Engineer: How does a nanobody grip a largely helical surface where exposed leucines sit right beside charged arginines? That is the problem posed by this DUF1257 domain-containing protein from an unclassified Synechococcus.

The target sequence: MFDKAGIQTVSHLSILPTALTDLDRLASVLVAQGYRVEREGRLIGFAGESLRFDLKATSCAGIHFAWRRSASGPQLELIADLERQGASDTYQPRLQRILRLYALSQALDEVEASPALKDVCAC

The starting nanobody: EVQLVESGGGLVQAGGSLRLFCAASGFTSSDYDIAWLRQAPGKRREWVALITSDDIKLYADSVKDRFTISRDNAKNTVSLQMNSLKPEDTAIYFCARFEGLTATLWGQGTQVTVSS

This is the structural model for those sequences.
Amino acid sequence: MFDKAGIQTVSHLSILPTALTDLDRLASVLVAQGYRVEREGRLIGFAGESLRFDLKATSCAGIHFAWRRSASGPQLELIADLERQGASDTYQPRLQRILRLYALSQALDEVEASPALKDVCAC
Amino acid sequence: EVQLVESGGGLVQAGGSLRLFCAASGFTSSDYDIAWLRQAPGKRREWVALITSDDIKLYADSVKDRFTISRDNAKNTVSLQMNSLKPEDTAIYFCARFEGLTATLWGQGTQVTVSS
Repeated sequence: MFDKAGIQTVSHLSILPTALTDLDRLASVLVAQGYRVEREGRLIGFAGESLRFDLKATSCAGIHFAWRRSASGPQLELIADLERQGASDTYQPRLQRILRLYALSQALDEVEASPALKDVCAC
Repeated sequence: EVQLVESGGGLVQAGGSLRLFCAASGFTSSDYDIAWLRQAPGKRREWVALITSDDIKLYADSVKDRFTISRDNAKNTVSLQMNSLKPEDTAIYFCARFEGLTATLWGQGTQVTVSS
């Protein structure tokens, strides 16, 4: 067991649970950040291991992220090459930005038609 | 005094252009995510565009490729350039400051009316 969070590792690729459920929203926020996105493919690890993804995003600098739908529910799992990319000092900040924009996009779609201009008057 | 003030609204013919401004007072706008939202008569308020504190821009599908959000740090303003306007863009337009997922400050709004 090589991790503390119940993370599954397949050779040099780790499968990390996430709370994300909406592939189209995820693709949209990735495109907005300048990532090239691909749908439905396979991620090949350094040792030749192969995992199917439902969505992959690649930056112009070559950092990539991939997700697949969980077999047990609607959640997405992050497929991560922690040994090669996870050590990069830009990997975690990029992932955090993706997740933040996803959550904000979801919150924006859920903003209610509200008489609560009172809530925004900083009273 | 912490506030947002919208300006630049008005009457414009379909196909025309208009630029809205959101002026921040009492805080630095570039420290926050700022969104434009709109509310048409009898409809729910909907978001239009977002600029994050690190300059990532996101647009609602209905305005993508026609509207452009931008930030002018020297003037502490966020603007919305609206091109190829349609009658369905008629609404009161609001800017809002976000902290995390919550809108913590709203402007009073500026009316945009697009006639055919």

Analyst: All structures and changes in binding here come from computation, not measurement. Numbering runs sequentially along each chain, without an antibody scheme. At the start, binder D33 and D54 form salt bridges with target R100, and D54 also with R97. Binder W47, L50 and F98 meet target L108, the latter two also L104. Each chain has an L101, so I'll specify which. Every step is compared with the parent sequence, the best design so far.

Engineer: For predicted binding, is T52->L an upgrade or a downgrade?

Analyst: Neither; a sideways move. In CDR2, threonine only grazes target R100 and L101, whereas leucine rests against that L101. The pose shifts, with binder I56 reaching target R97 and the K57 backbone hydrogen-bonding to target Q33, but binder D33 leaves target L104. Gains and losses may cancel. The parent sequence stays.

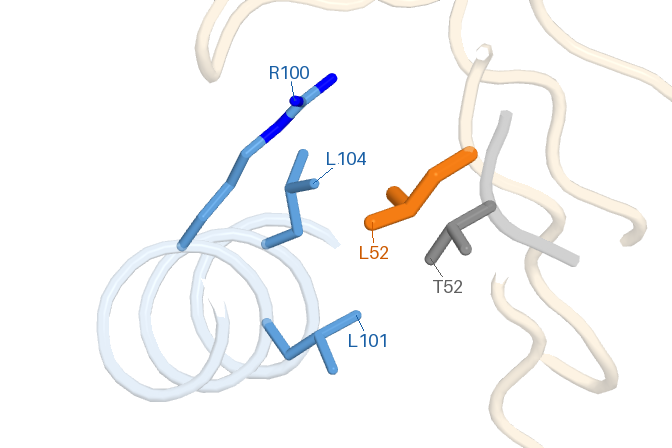
T52->L near target R100, L101 and L104, with the old side chain gray, the new one orange and target residues blue. Only one of the repeated predictions is pictured each time, with dashes for its possible hydrogen bonds; only those that persist from model to model count as bonds in the text.

Engineer: Is the binder predicted to be worse after I56->V?

Analyst: No, it binds about the same in the model. The shorter CDR2 side chain keeps target Q33 and trades target L101 for A32. One nonpolar contact seems to substitute for another, and I56 stays.

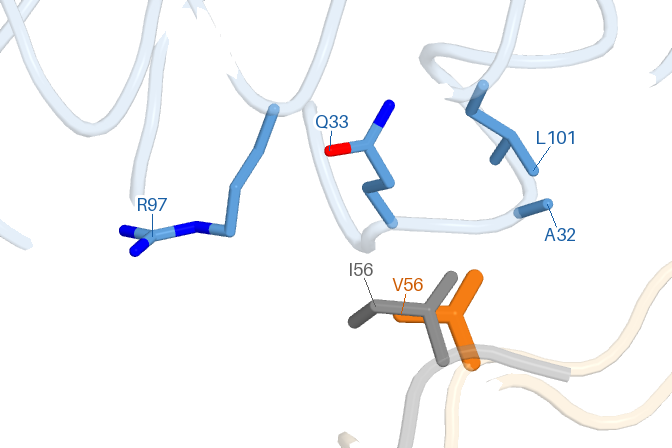
I56->V beside target A32, Q33, R97 and L101.

Engineer: Is D54->E + F98->W expected to increase affinity?

Analyst: Yes, an increase is expected. In CDR2, glutamate keeps the salt bridges to target R97 and R100. In CDR3, tryptophan retains target L104 and L108 and adds A107. The pose shifts, bringing binder I56 against target R97 and taking D33 off target L104. A broader ring plausibly covers the nonpolar patch better, but neither replacement is tested alone. Both enter the parent sequence.

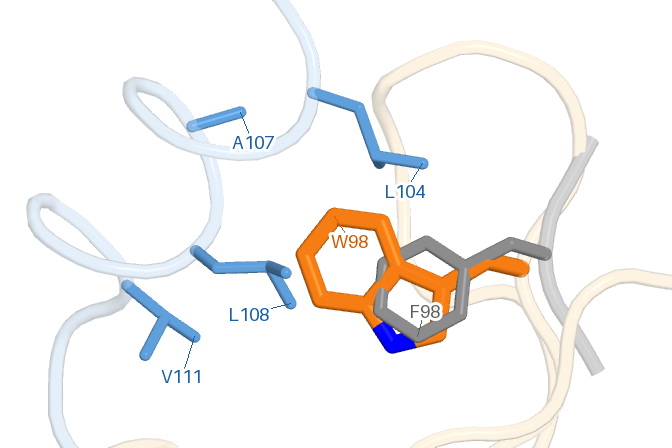
F98->W with target L104, A107, L108 and V111.

Engineer: Is L58->F a stronger or weaker binder in the model?

Analyst: Weaker. Leucine in CDR2 touches target V29; phenylalanine touches both V29 and A32, and the pose moves. The rigid ring may be awkward to accommodate despite its added contact. L58 stays.

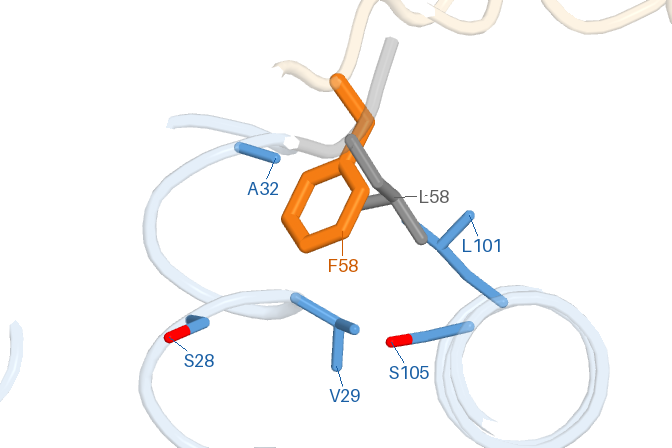
L58->F among target S28, V29, A32, L101 and S105.

Engineer: Does S53->Y represent an improvement in predicted binding?

Analyst: Yes, an improvement. This CDR2 serine has no lasting contact with the target, while tyrosine lies against target R100 in a shifted pose. An aromatic face suits arginine's flat, charged end and the carbon chain behind it, which probably explains the gain. Y53 is carried forward.

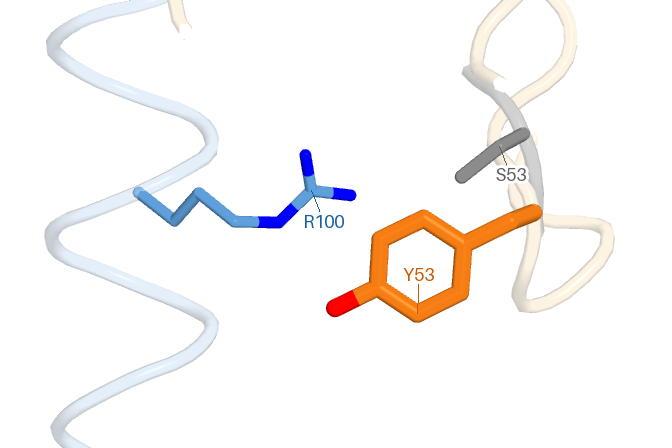
S53->Y with target R100.

Engineer: Is E54->R + L105->K a predicted upgrade or downgrade?

Analyst: A large downgrade. Position 54 loses its salt bridges with target R97 and R100 and puts a positive charge beside R97. In CDR3, lysine gives up leucine's contact with target A122, and binder I56 also loses target R97 and L101. Repulsion is a likely contributor, though the two replacements share the result. Neither is kept.

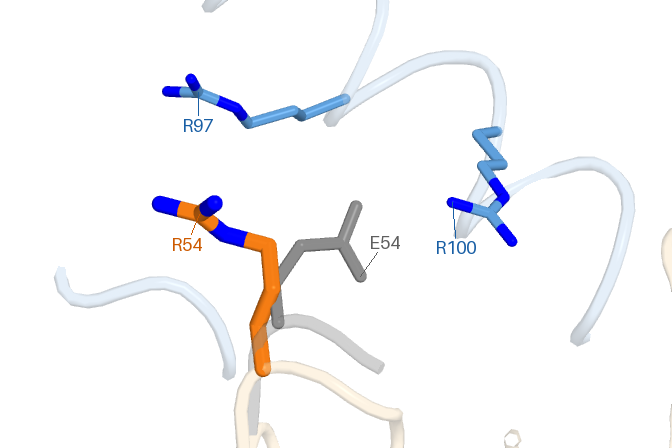
E54->R facing target R97 and R100.

Engineer: Does the model make the binder worse after Y53->F + T104->V?

Analyst: No, its predicted binding is about the same. Phenylalanine meets target R100 as tyrosine does, suggesting that the ring matters more than the hydroxyl. Binder position 104, in CDR3, makes no consistent contact with either side chain. The parent sequence is unchanged.

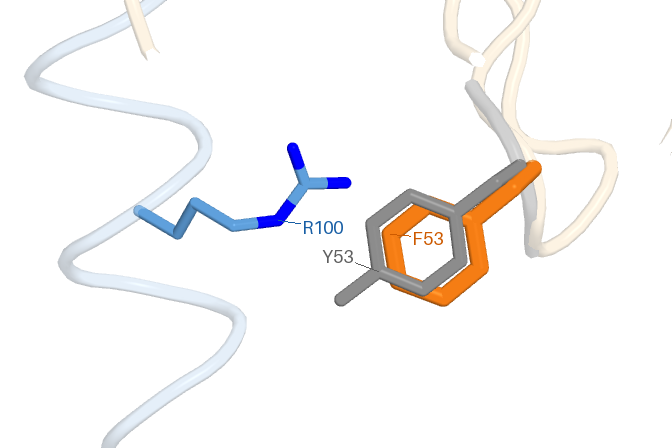
Y53->F beside target R100.

Engineer: Should we expect L58->V to raise affinity?

Analyst: No; a decrease is expected. Valine settles against target A32, which leucine only brushes in this parent sequence, but binder E54 loses its salt bridge to target R97. A short chain branched near the backbone may seat CDR2 less well. L58 is retained.

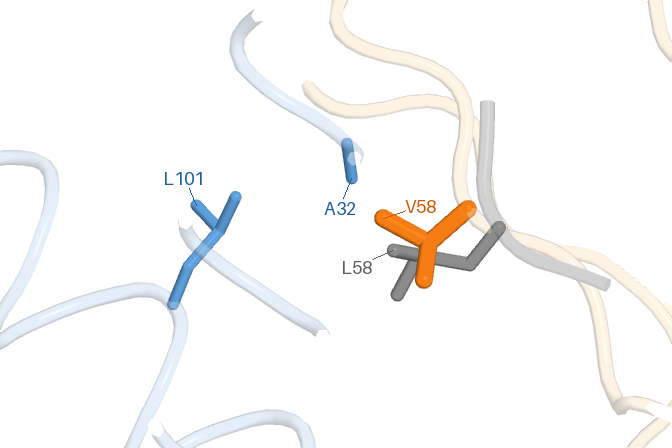
L58->V near target A32 and L101.

Engineer: Is G100->S + L101->V, in the binder's CDR3, predicted to be stronger or weaker?

Analyst: Neither, about on par. Serine, like glycine, hardly reaches target L104. Valine keeps leucine's contacts with target A103 and A107 but lets go of L104. The modest trimming appears tolerated, and the pair is not adopted.

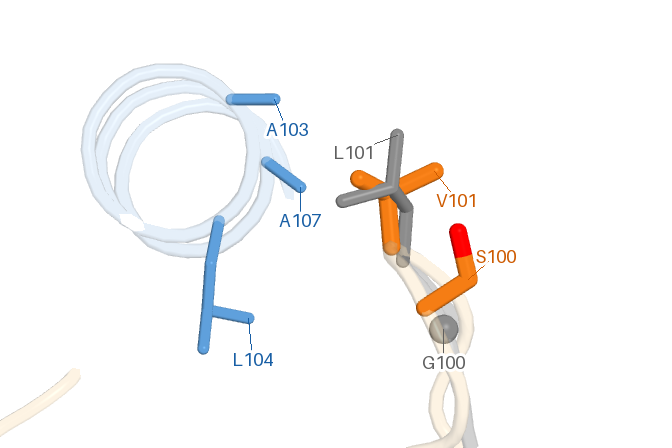
Binder G100->S + L101->V with target A103, L104 and A107.

Engineer: Does L50->G improve binding in the prediction?

Analyst: No, it is a large regression. This CDR2 leucine sits against target L104 and L108. With glycine, the model cannot place the binder with confidence, so the new contacts are unknown. Removing the side chain presumably leaves a hollow in the nonpolar core of the interface and may loosen the backbone. L50 stays.

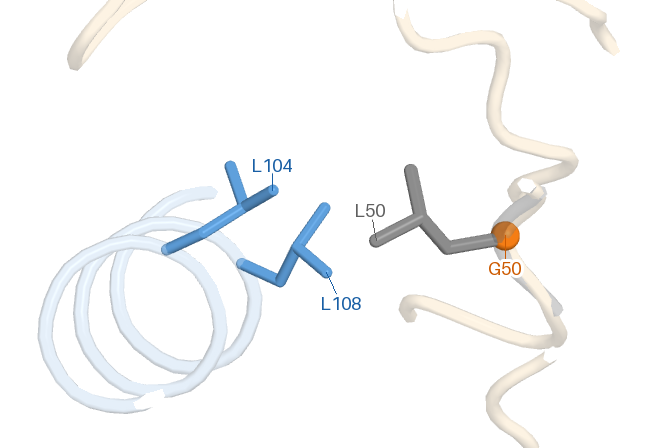
L50->G near target L104 and L108, with the variant laid onto the earlier design's pose.

Engineer: In the model, is the binder with L58->V + L101->F an upgrade or a downgrade?

Analyst: A large downgrade. V58 again meets target A32. At binder position 101, phenylalanine keeps target A103 and L104 but exchanges A107 for R100. L58->V alone costs less, so the ring seems to add a penalty, at least in this combination, perhaps by fitting poorly against the helix. Both are dropped.

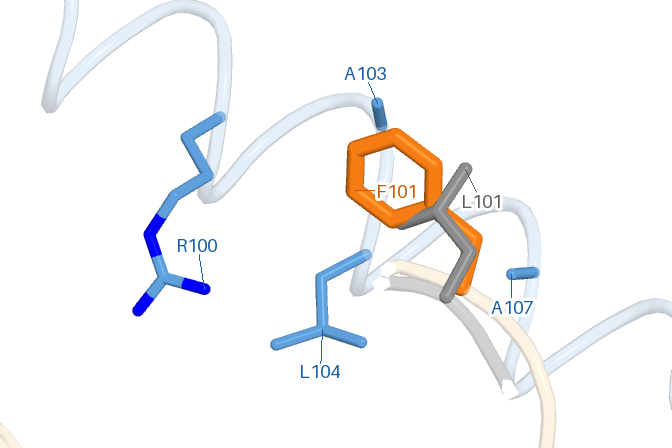
Binder L101->F with target R100, A103, L104 and A107.

Engineer: Is the binder expected to be worse after L50->V + A103->P?

Analyst: No, it is predicted to bind better. Valine keeps target L108 but loses L104, and framework R44 stops nestling against target E112. Binder position 103, in CDR3, has no stable target contact before or after. The contacts don't explain the gain. Proline might stiffen the loop, but neither replacement can be credited separately. Both join the parent sequence.

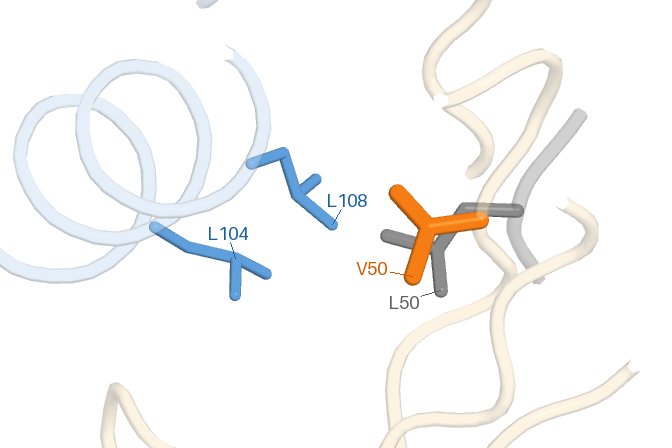
L50->V beside target L104 and L108.

Engineer: Is an affinity increase expected from E54->R + I56->S?

Analyst: No; a large decrease is expected. Arginine forfeits the salt bridge to target R100 and again sits near the like charge of R97. Serine hydrogen-bonds to R97 and still touches target L101, but loses isoleucine's contacts with A32 and Q33. Binder V50 and L58 pick up target L104 and L101, respectively. Both variants carrying R54 fare badly, which points to charge repulsion without isolating it. The parent sequence stands.

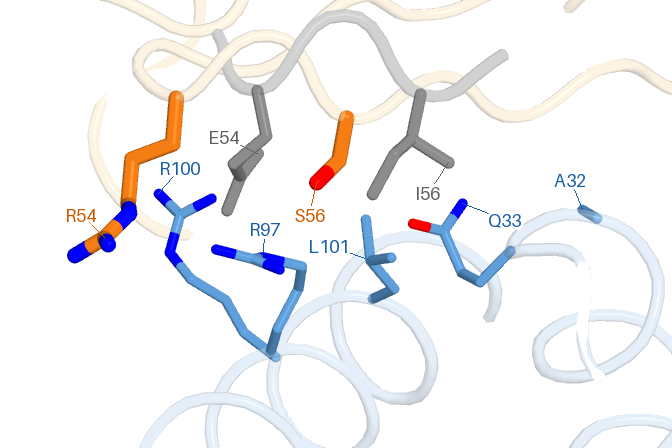
E54->R + I56->S among target A32, Q33, R97, R100 and L101.

Engineer: Does A35->M + K57->L come out stronger or weaker?

Analyst: Weaker, by prediction. In CDR1, methionine presses against target L108, which alanine scarcely reaches. Position 57 in CDR2 only skims target A32 either way, and binder I56 loses target R97. Methionine may crowd a patch that is already covered, though losing the lysine could also matter. Neither goes forward.

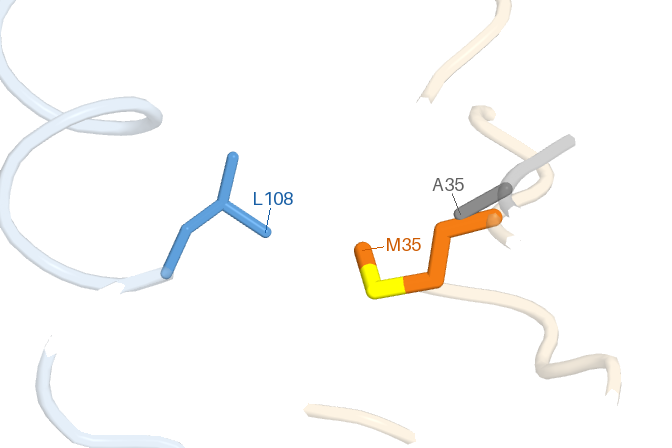
A35->M next to target L108.

Engineer: Does L58->M amount to a predicted improvement?

Analyst: No; modelled binding is neither better nor worse. Methionine keeps target V29 and extends to L104, while binder R44 again lies against target E112. Its flexible chain may adapt to leucine's space in a way that phenylalanine and valine cannot. L58 remains.

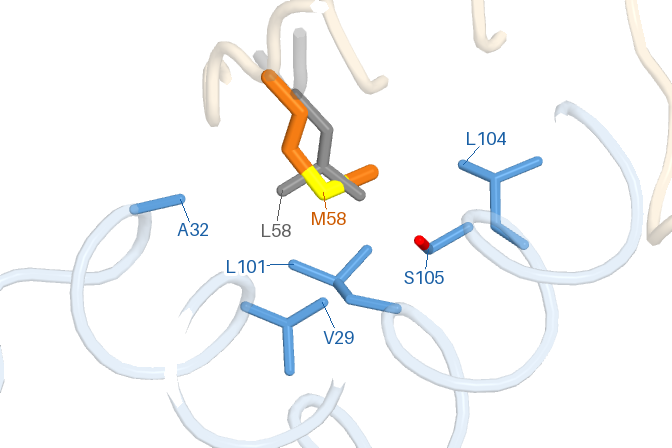
L58->M among target V29, A32, L101, L104 and S105.

Engineer: Is G100->F an upgrade or a downgrade for computed binding?

Analyst: Neither; a sideways move. Glycine lightly touches target L104, and phenylalanine finds no steady partner. As the pose shifts, binder V50 gains target L104 while W98 loses it, I56 loses target R97, and binder L101 loses target A107. The ring appears to offer the target nothing, so G100 stays.

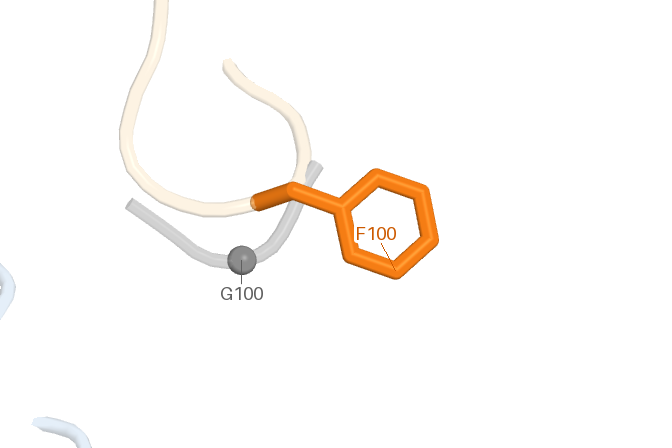
Binder G100->F, with no target residue close enough to be drawn.

Engineer: Is the binder predicted to be worse after D33->V + I56->F?

Analyst: Yes, much worse. In CDR1, valine trades the salt bridge with target R100 for contact with L104. Phenylalanine keeps target Q33, R97 and L101 but loses A32. Binder V50 and L58 gain target L104 and L101, yet binder Y53, E54 and W98 lose their packing against target R100, R97 and L104, respectively. The missing acid and the bulky ring could each unsettle the arginine region. Neither is kept.

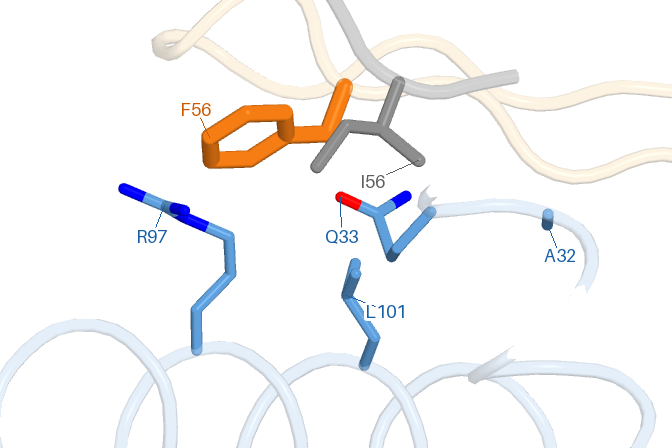
I56->F with target A32, Q33, R97 and L101.

Engineer: Which design is best overall?

Analyst: The one carrying L50->V + S53->Y + D54->E + F98->W + A103->P. It is predicted to bind far better than the starting nanobody, with a confidently modelled interface.

Its sequence: EVQLVESGGGLVQAGGSLRLFCAASGFTSSDYDIAWLRQAPGKRREWVAVITYEDIKLYADSVKDRFTISRDNAKNTVSLQMNSLKPEDTAIYFCARWEGLTPTLWGQGTQVTVSS

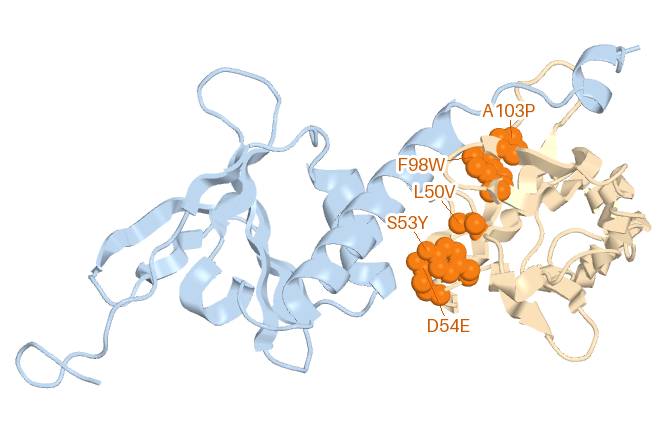
The whole final complex, with the target pale blue, the binder pale orange and side chains that differ from the start as orange spheres.

Engineer: So what does this target want from a binder?

Analyst: Around target R97 and R100, the predictions favor acids at binder positions 33 and 54 and an aromatic ring at 53, the only gain traced to a single replacement. Over target A103, L104, A107 and L108, they favor nonpolar cover: tryptophan at 98, valine or leucine at 50, and a moderate aliphatic chain at binder 101. Toward target V29, A32 and Q33, isoleucine or valine suits 56, and leucine or methionine suits 58. Proline at binder 103 accompanies a gain without steady target contact.

The framework contributes too, though no step varies it. Binder W47 meets target L108 and hydrogen-bonds to D109, L37 and W106 cover target V111, R44 pairs with target E112, and R45 rests against target A113.

The predictions argue against glycine at 50 and phenylalanine or valine at 58. On evidence from paired replacements, they also discourage positive charge at 54, losing the acid at 33, methionine at 35, serine or a ring at 56, and a ring at binder 101. They favor matched charge and well-fitted side chains over simply adding bulk or contacts.